# Refining a minibinder against a Paenibacillus PepSY domain protein

Target, a PepSY domain-containing protein from Paenibacillus: MKKIYLILLMAVSITVIYQLHKPTIREDKAILKAKEYVNVINEKKSTGFHINRVTYCLLDNDTVWNRIIGSRQWTVMVDGVSVEINAYTGEFVRMIFPLDGVITELPK

Starting binder, 82 residues: SAEYERRAAAFLADLEAANPSPAETLARVRRFLEAEGFSEEKIEGALRKTRHALKYVRKNGLSGADLASILSEVFLGKRLPQ

Backbone model:
């Protein structure tokens, strides 16, 4: 019984250490992905959103707990459109338009 | 509309001058958008953006003027003609 608790503690500790060191995509890639996602909307919906100015780029949910559970996100505001991106994979999470709708899936 | 744009600009100017706590900022934003008649979905989207803007401003040591500038894009985000 005592040996099994030591093995479990070691496994949990290794997992926690691994998760704390798991890399995220870099800011420049997050910005690139955000512009790509806004461009998808422009192409599919003929909206004409600009993608020239990045107002901010924020690595959100950057706490110890969220590093352990892998829930960090990039939030990028591109010409008033907010794009949320998985910090580990670069996958699209959500887009929020200026006082308009929210999209959780890209069209197509 | 032009009238909405004037009211939003006035709201943001008042917000900048008061420079309230993050919690009061969110409360003021909600009250403004409710008074303007936006749907709950649009209000929640704007509040999410405001929370992110507040985090960004705090993390980078920025001012209430910087927050107001960011929020102008949230409230007054103009679309260019197609």
């Amino acid at each position: 019984m005592k040996k099994i608790y030591l093995i479990l503690l070691m496994a949990v500790s290794i997992t926690v250490i691994y998760q704390l060191h798991k890399p995220t995509i870099r800011e420049d890639k997050a910005i690139l992905k955000a512009k790509e996602y806004v461009n998808v909307i422009n192409e599919k919906k003929s909206t004409g959103f600009h993608i020239n100015r990045v107002t901010y780029c924020l690595l959100d949910n950057d706490t110890v707990w969220n590093r352990i559970i892998g829930s960090r996100q990039w939030t990028v505001m591109v010409d008033g459109v907010s794009v949320e991106i998985n910090a580990y994979t670069g996958e699209f999470v959500r887009m929020i338009f200026p006082l308009d709708g929210v999209i959780t899936e890209l069209p197509k | 509309s032009a009238e909405y744009e004037r009211r939003a600009a006035a709201f943001l100017a008042d917000l900048e001058a008061a420079n309230p706590s993050p919690a009061e900022t969110l409360a003021r934003v909600r009250r403004f958008l409710e008074a303007e008649g936006f749907s709950e979905e649009k209000i929640e989207g704007a509040l999410r953006k405001t929370r992110h803007a507040l985090k960004y401003v705090r993390k980078n040591g920025l001012s209430g003027a910087d927050l107001a500038s960011i929020l102008s894009e949230v409230f007054l985000g103009k679309r260019l003609p197609q």

The site is a face of target strands bearing nonpolar Tyr56, Leu58, Met77 and Ile96 and acidic Asp60 and Glu84, flanked by loops carrying Phe49 and Leu99. The binder meets it mainly through helices 3 and 4. All structures, and all verdicts on binding, are computed rather than measured. Each step edits the running best, and edits always name binder residues.

## Step 1

Q: Give me a call on Arg48→Tyr with His52→Tyr: keep, cut, or indifferent?

A: Cut; predicted binding worsens. In helix 3, Tyr52 retains histidine's hydrogen bond to target Asp60, but Tyr48 gives up arginine's salt bridge to target Glu84 and its contact with Ile96, plausibly the greater cost.

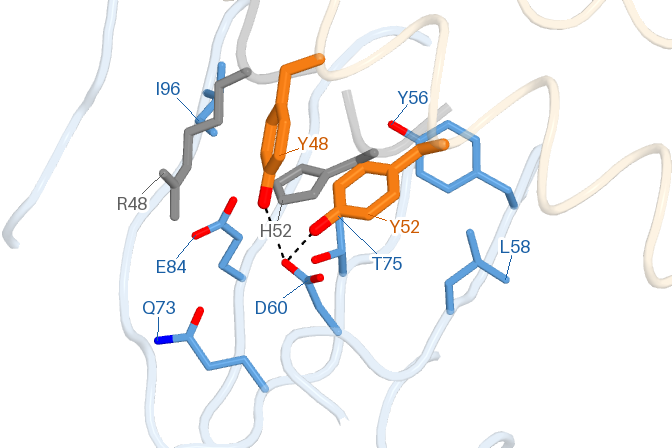
Arg48→Tyr and His52→Tyr near target Asp60 and Glu84, with old side chains gray, new ones orange and target residues blue. Only one of the repeated predictions is pictured each time, with dashes for its possible hydrogen bonds; the discussion ignores those that don't recur across predictions.

## Step 2

Q: Does Tyr56→Lys with Arg79→Met reduce the binder's hold?

A: Yes, the predicted hold is greatly reduced. Lys56 in helix 3 still touches target Tyr56 and adds Leu58, but a charge probably suits these neighbors poorly. Loop position 79 loses its faint contacts.

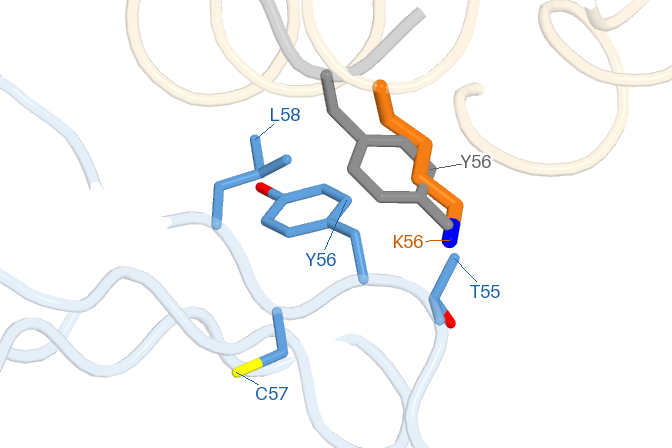
Binder Tyr56→Lys beside target Tyr56 and Leu58.

## Step 3

Q: Should the variant with His52→Asp and Tyr56→Phe bind worse than the running best?

A: Yes, it is predicted to bind worse. Phe56 preserves the contact with target Tyr56. Asp52 loses the hydrogen bond to target Asp60 and puts negative charge near both Asp60 and Glu84, making repulsion a likely cause.

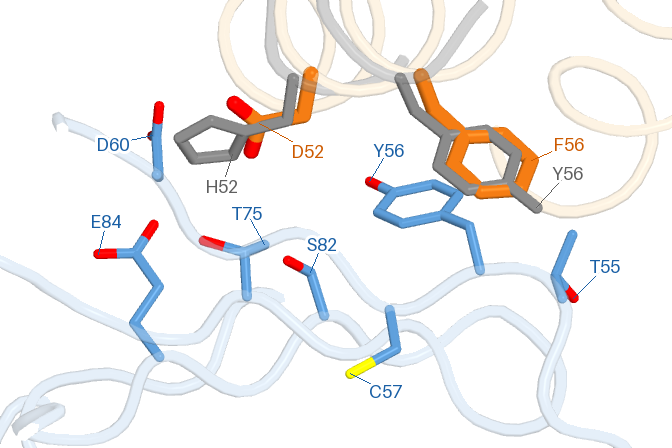
His52→Asp and Tyr56→Phe near target Tyr56, Asp60 and Glu84.

## Step 4

Q: Does Lys49→Ser strengthen the binder's hold?

A: Yes, it strengthens predicted binding. This helix 3 lysine lay against target Met77, Ser82 and Ile96 and hydrogen-bonded to the target backbone; serine only grazes the area. Avoiding a partly buried charge may outweigh those losses, and binder Lys78 gains a bond to target Asp79's backbone. The edit joins the running best.

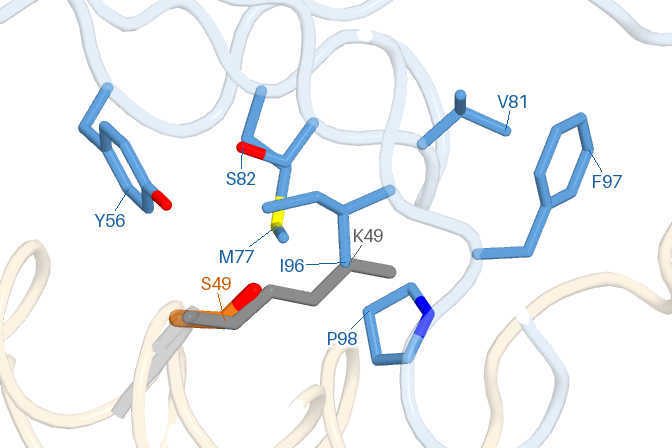
Lys49→Ser near target Met77, Ser82 and Ile96.

## Step 5

Q: What is the expected outcome of Tyr56→Lys with Lys78→Arg?

A: Probably much diminished binding. Arg78, in the loop after helix 4, keeps most of lysine's contacts, including target Phe49 and Phe97. Lys56 still touches target Tyr56, but its presence in a second large decline makes it the likelier cause.

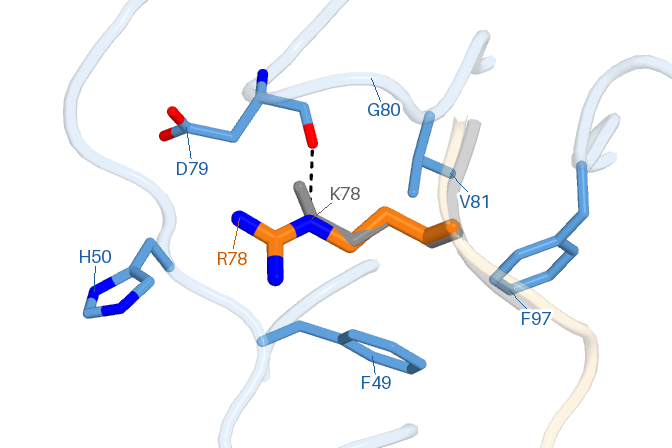
Lys78→Arg near target Phe49, Asp79 and Phe97.

## Step 6

Q: Keep, cut, or indifferent on Arg48→Glu with Tyr56→Trp?

A: Cut; modelled binding worsens. Trp56 spreads across target Thr55 through Leu58 and adds a backbone hydrogen bond. Glu48, however, loses the salt bridge to target Glu84 and approaches like-charged Asp60, which could mask any benefit.

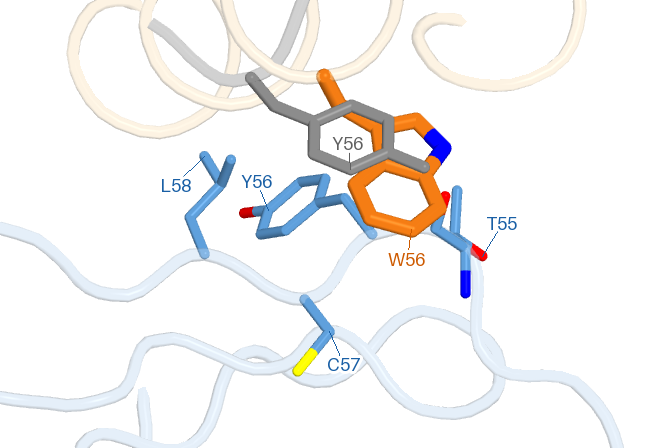
Binder Tyr56→Trp along target Thr55 through Leu58.

## Step 7

Q: Does Arg48→Lys with Val74→Ala loosen the hold?

A: Yes, the predicted hold is far looser. Lys48 keeps the salt bridge to target Glu84 but leaves Ile96, while Ala74 in helix 4 no longer reaches target Met77. Both losses of nonpolar contact may contribute.

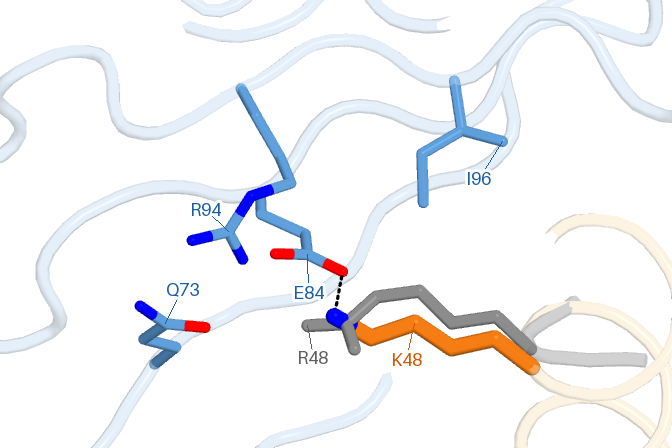
Arg48→Lys near target Glu84, Arg94 and Ile96.

## Step 8

Q: Should the variant with Tyr56→His and Arg79→Ile bind worse than the running best?

A: Yes, worse according to the prediction. His56 still meets target Tyr56, and Ile79 rests against target Asp100, a poor partner for a hydrocarbon side chain. Binder Leu80 and Pro81 also lose contacts, so the cause is unclear.

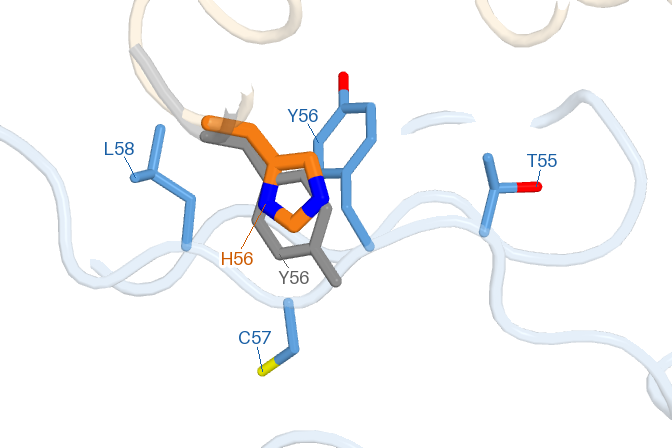
Binder Tyr56→His beside target Tyr56.

## Step 9

Q: Does Phe38→Tyr with Arg48→Lys strengthen the hold?

A: No, predicted binding gets weaker. Loop residue 38 still touches target Leu99, and Lys48 keeps both Glu84 and Ile96, so the contacts explain little. The milder decline than in step 7 hints that Val74→Ala cost something there.

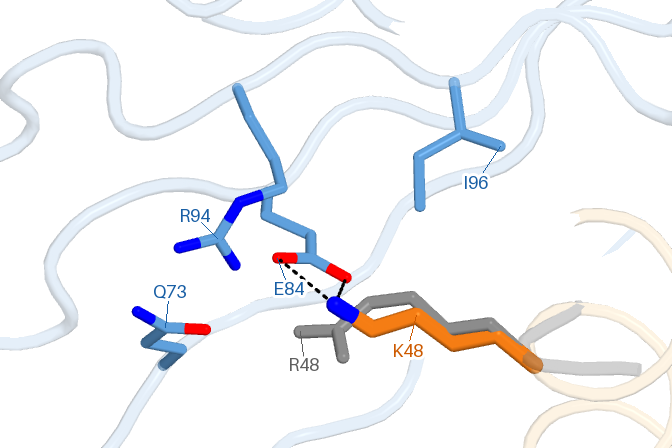
Arg48→Lys beside target Glu84 and Ile96.

## Step 10

Q: What is the expected outcome of Lys59→Leu with Lys78→Gly?

A: Probably diminished binding. Position 59 in helix 3 hardly reaches the target either way. Gly78 gives up firm contact with target Phe49, Val81 and Phe97 and the bond to Asp79's backbone; glycine may also leave the loop too flexible.

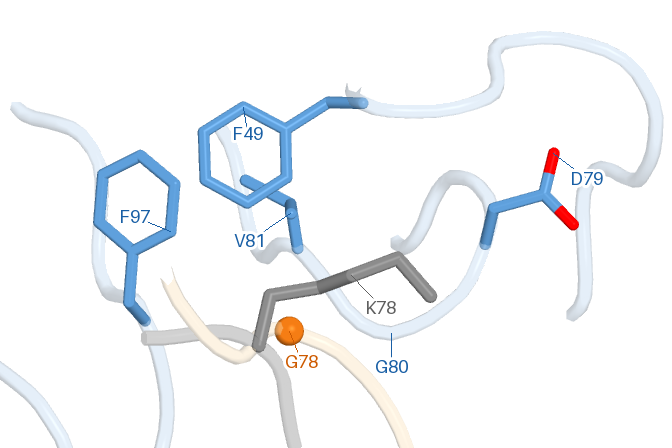
Lys78→Gly near target Phe49, Val81 and Phe97.

## Step 11

Q: What is your call on His52→Gln with Gly64→Arg: keep, cut, or indifferent?

A: Cut; computed binding worsens. Gln52 trades target Asp60 and Leu58 for hydrogen bonds to Ser82 and Glu84, perhaps a poor exchange. Position 64 makes no lasting target contact, though replacing its glycine could disturb helix 4.

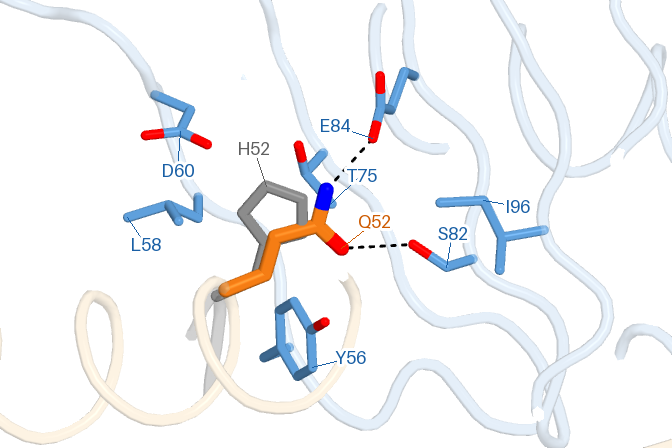
His52→Gln among target Asp60, Ser82 and Glu84.

## Step 12

Q: Does Ser49→Gln with Lys78→Pro reduce the hold?

A: No, the predicted hold becomes firmer. Gln49 reaches target Ile96 and hydrogen-bonds to Ser82 and Gly80's backbone, recovering lysine-like reach without the charge. Pro78 sheds most of lysine's contacts but may stiffen the loop. Both edits are carried forward, their contributions unseparated.

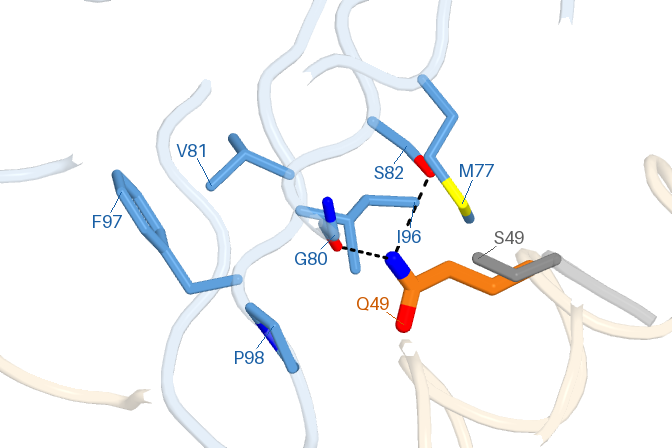
Ser49→Gln near target Gly80, Ser82 and Ile96.

## Step 13

Q: Should the variant with Lys55→Arg and Ile70→Tyr bind worse than the running best?

A: No, it is predicted to bind about the same. Arg55 in helix 3 preserves the salt bridge to target Asp60, although binder His52 loses its bond there. Tyr70 in helix 4 exchanges target Met77 for Thr55. The changes may offset each other, and neither edit is kept.

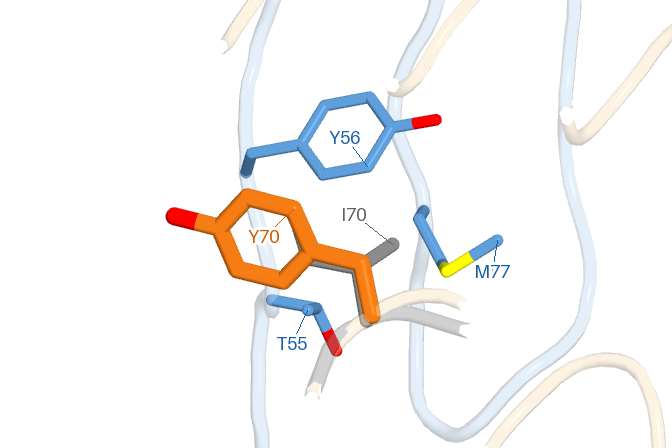
Ile70→Tyr near target Thr55, Tyr56 and Met77.

## Step 14

Q: Does Tyr56→Val with Leu80→Phe strengthen the hold?

A: No, predicted binding stays roughly where it was. Val56 maintains contact with target Tyr56 and Leu58, suggesting a ring may be dispensable. Loop residue Phe80 extends beyond target Phe49 to Ile41, Phe97 and others, yet the pair brings no net gain and is dropped.

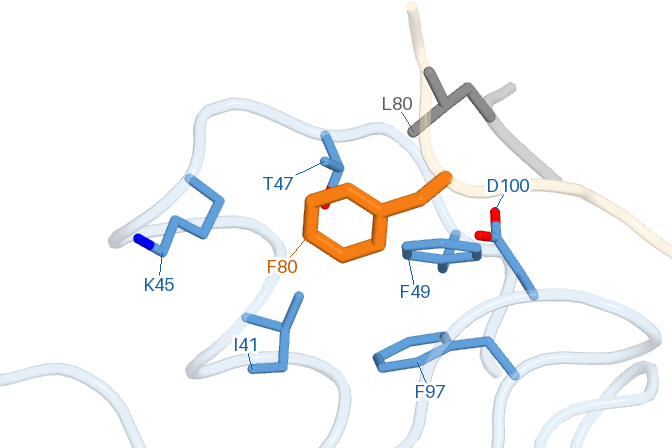
Leu80→Phe near target Ile41, Phe49 and Phe97, with the old binder laid onto the new pose.

## Step 15

Q: What is the expected outcome of Arg79→Asn with Pro81→Val?

A: Probably improved binding. Where arginine only brushed the target, Asn79 lies against Phe49, His50 and Val81 and hydrogen-bonds to the backbone of His50 and Asp79. Binder Val81 has only faint contacts, but replacing proline may let the loop settle differently. Both edits enter the running best.

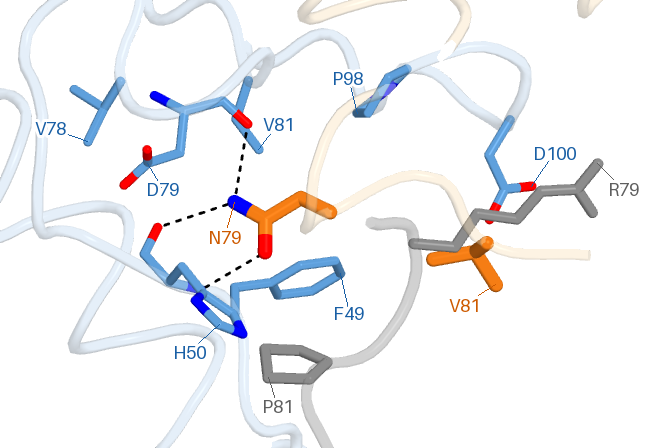
Arg79→Asn and Pro81→Val near target Phe49, His50 and Asp79, with the old binder laid onto the new pose.

## Step 16

Q: Keep, cut, or indifferent on Lys42→Arg with Ala53→Met?

A: Indifferent; predicted binding is flat. In helix 3, Arg42 adds a salt bridge to target Asp100, and Met53 reaches target Tyr56 and Met77. Binder Gln49 and Ile70 lose Met77, however, so methionine may merely displace existing contacts. Neither edit is kept.

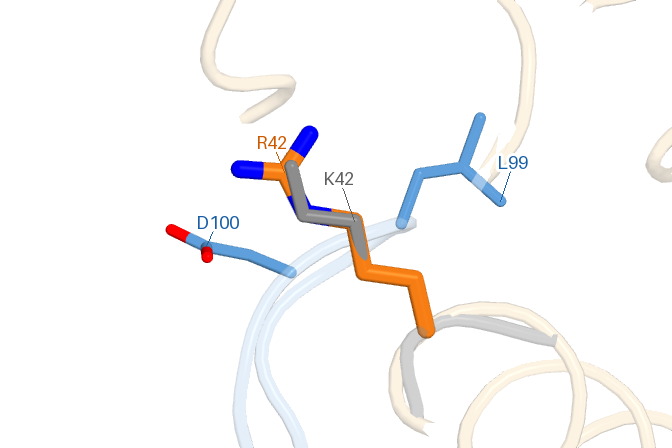
Lys42→Arg beside target Leu99 and Asp100.

## What this target wants

The overall best, from step 15, carries Lys49→Gln, Lys78→Pro, Arg79→Asn and Pro81→Val, and is predicted to bind far better than the start.

Final binder: SAEYERRAAAFLADLEAANPSPAETLARVRRFLEAEGFSEEKIEGALRQTRHALKYVRKNGLSGADLASILSEVFLGPNLVQ

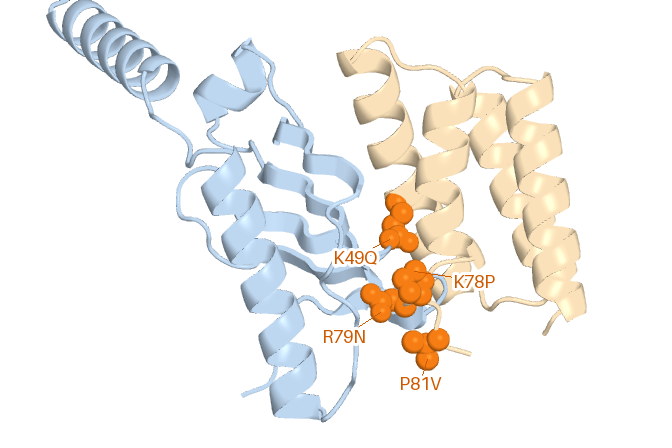
The final complex, with the target pale blue, the binder pale orange and side chains that differ from the start as orange spheres.

The predictions favor a neutral, polar residue at binder position 49, the only position tested alone. The remaining advice is inferred from paired edits and modelled contacts.

On helix 3, they favor Arg48 facing target Glu84, with His52 and a positive residue at 55 facing target Asp60. Uncharged, largely nonpolar side chains suit binder positions 56, 70 and 74, over target Tyr56, Leu58 and Met77. Binder Leu33, Phe38 and Phe75 enclose target Leu99, and binder Glu73 pairs with target Arg53. In the closing loop, the favored combination is Pro78, Asn79 and Val81, with asparagine bonding to the target backbone.

The predictions disfavor lysine at binder positions 49 and 56 and acids at 48 and 52, and they caution against alanine at 74 or glycine at 78. Extra contacts from larger side chains do not reliably improve predicted binding.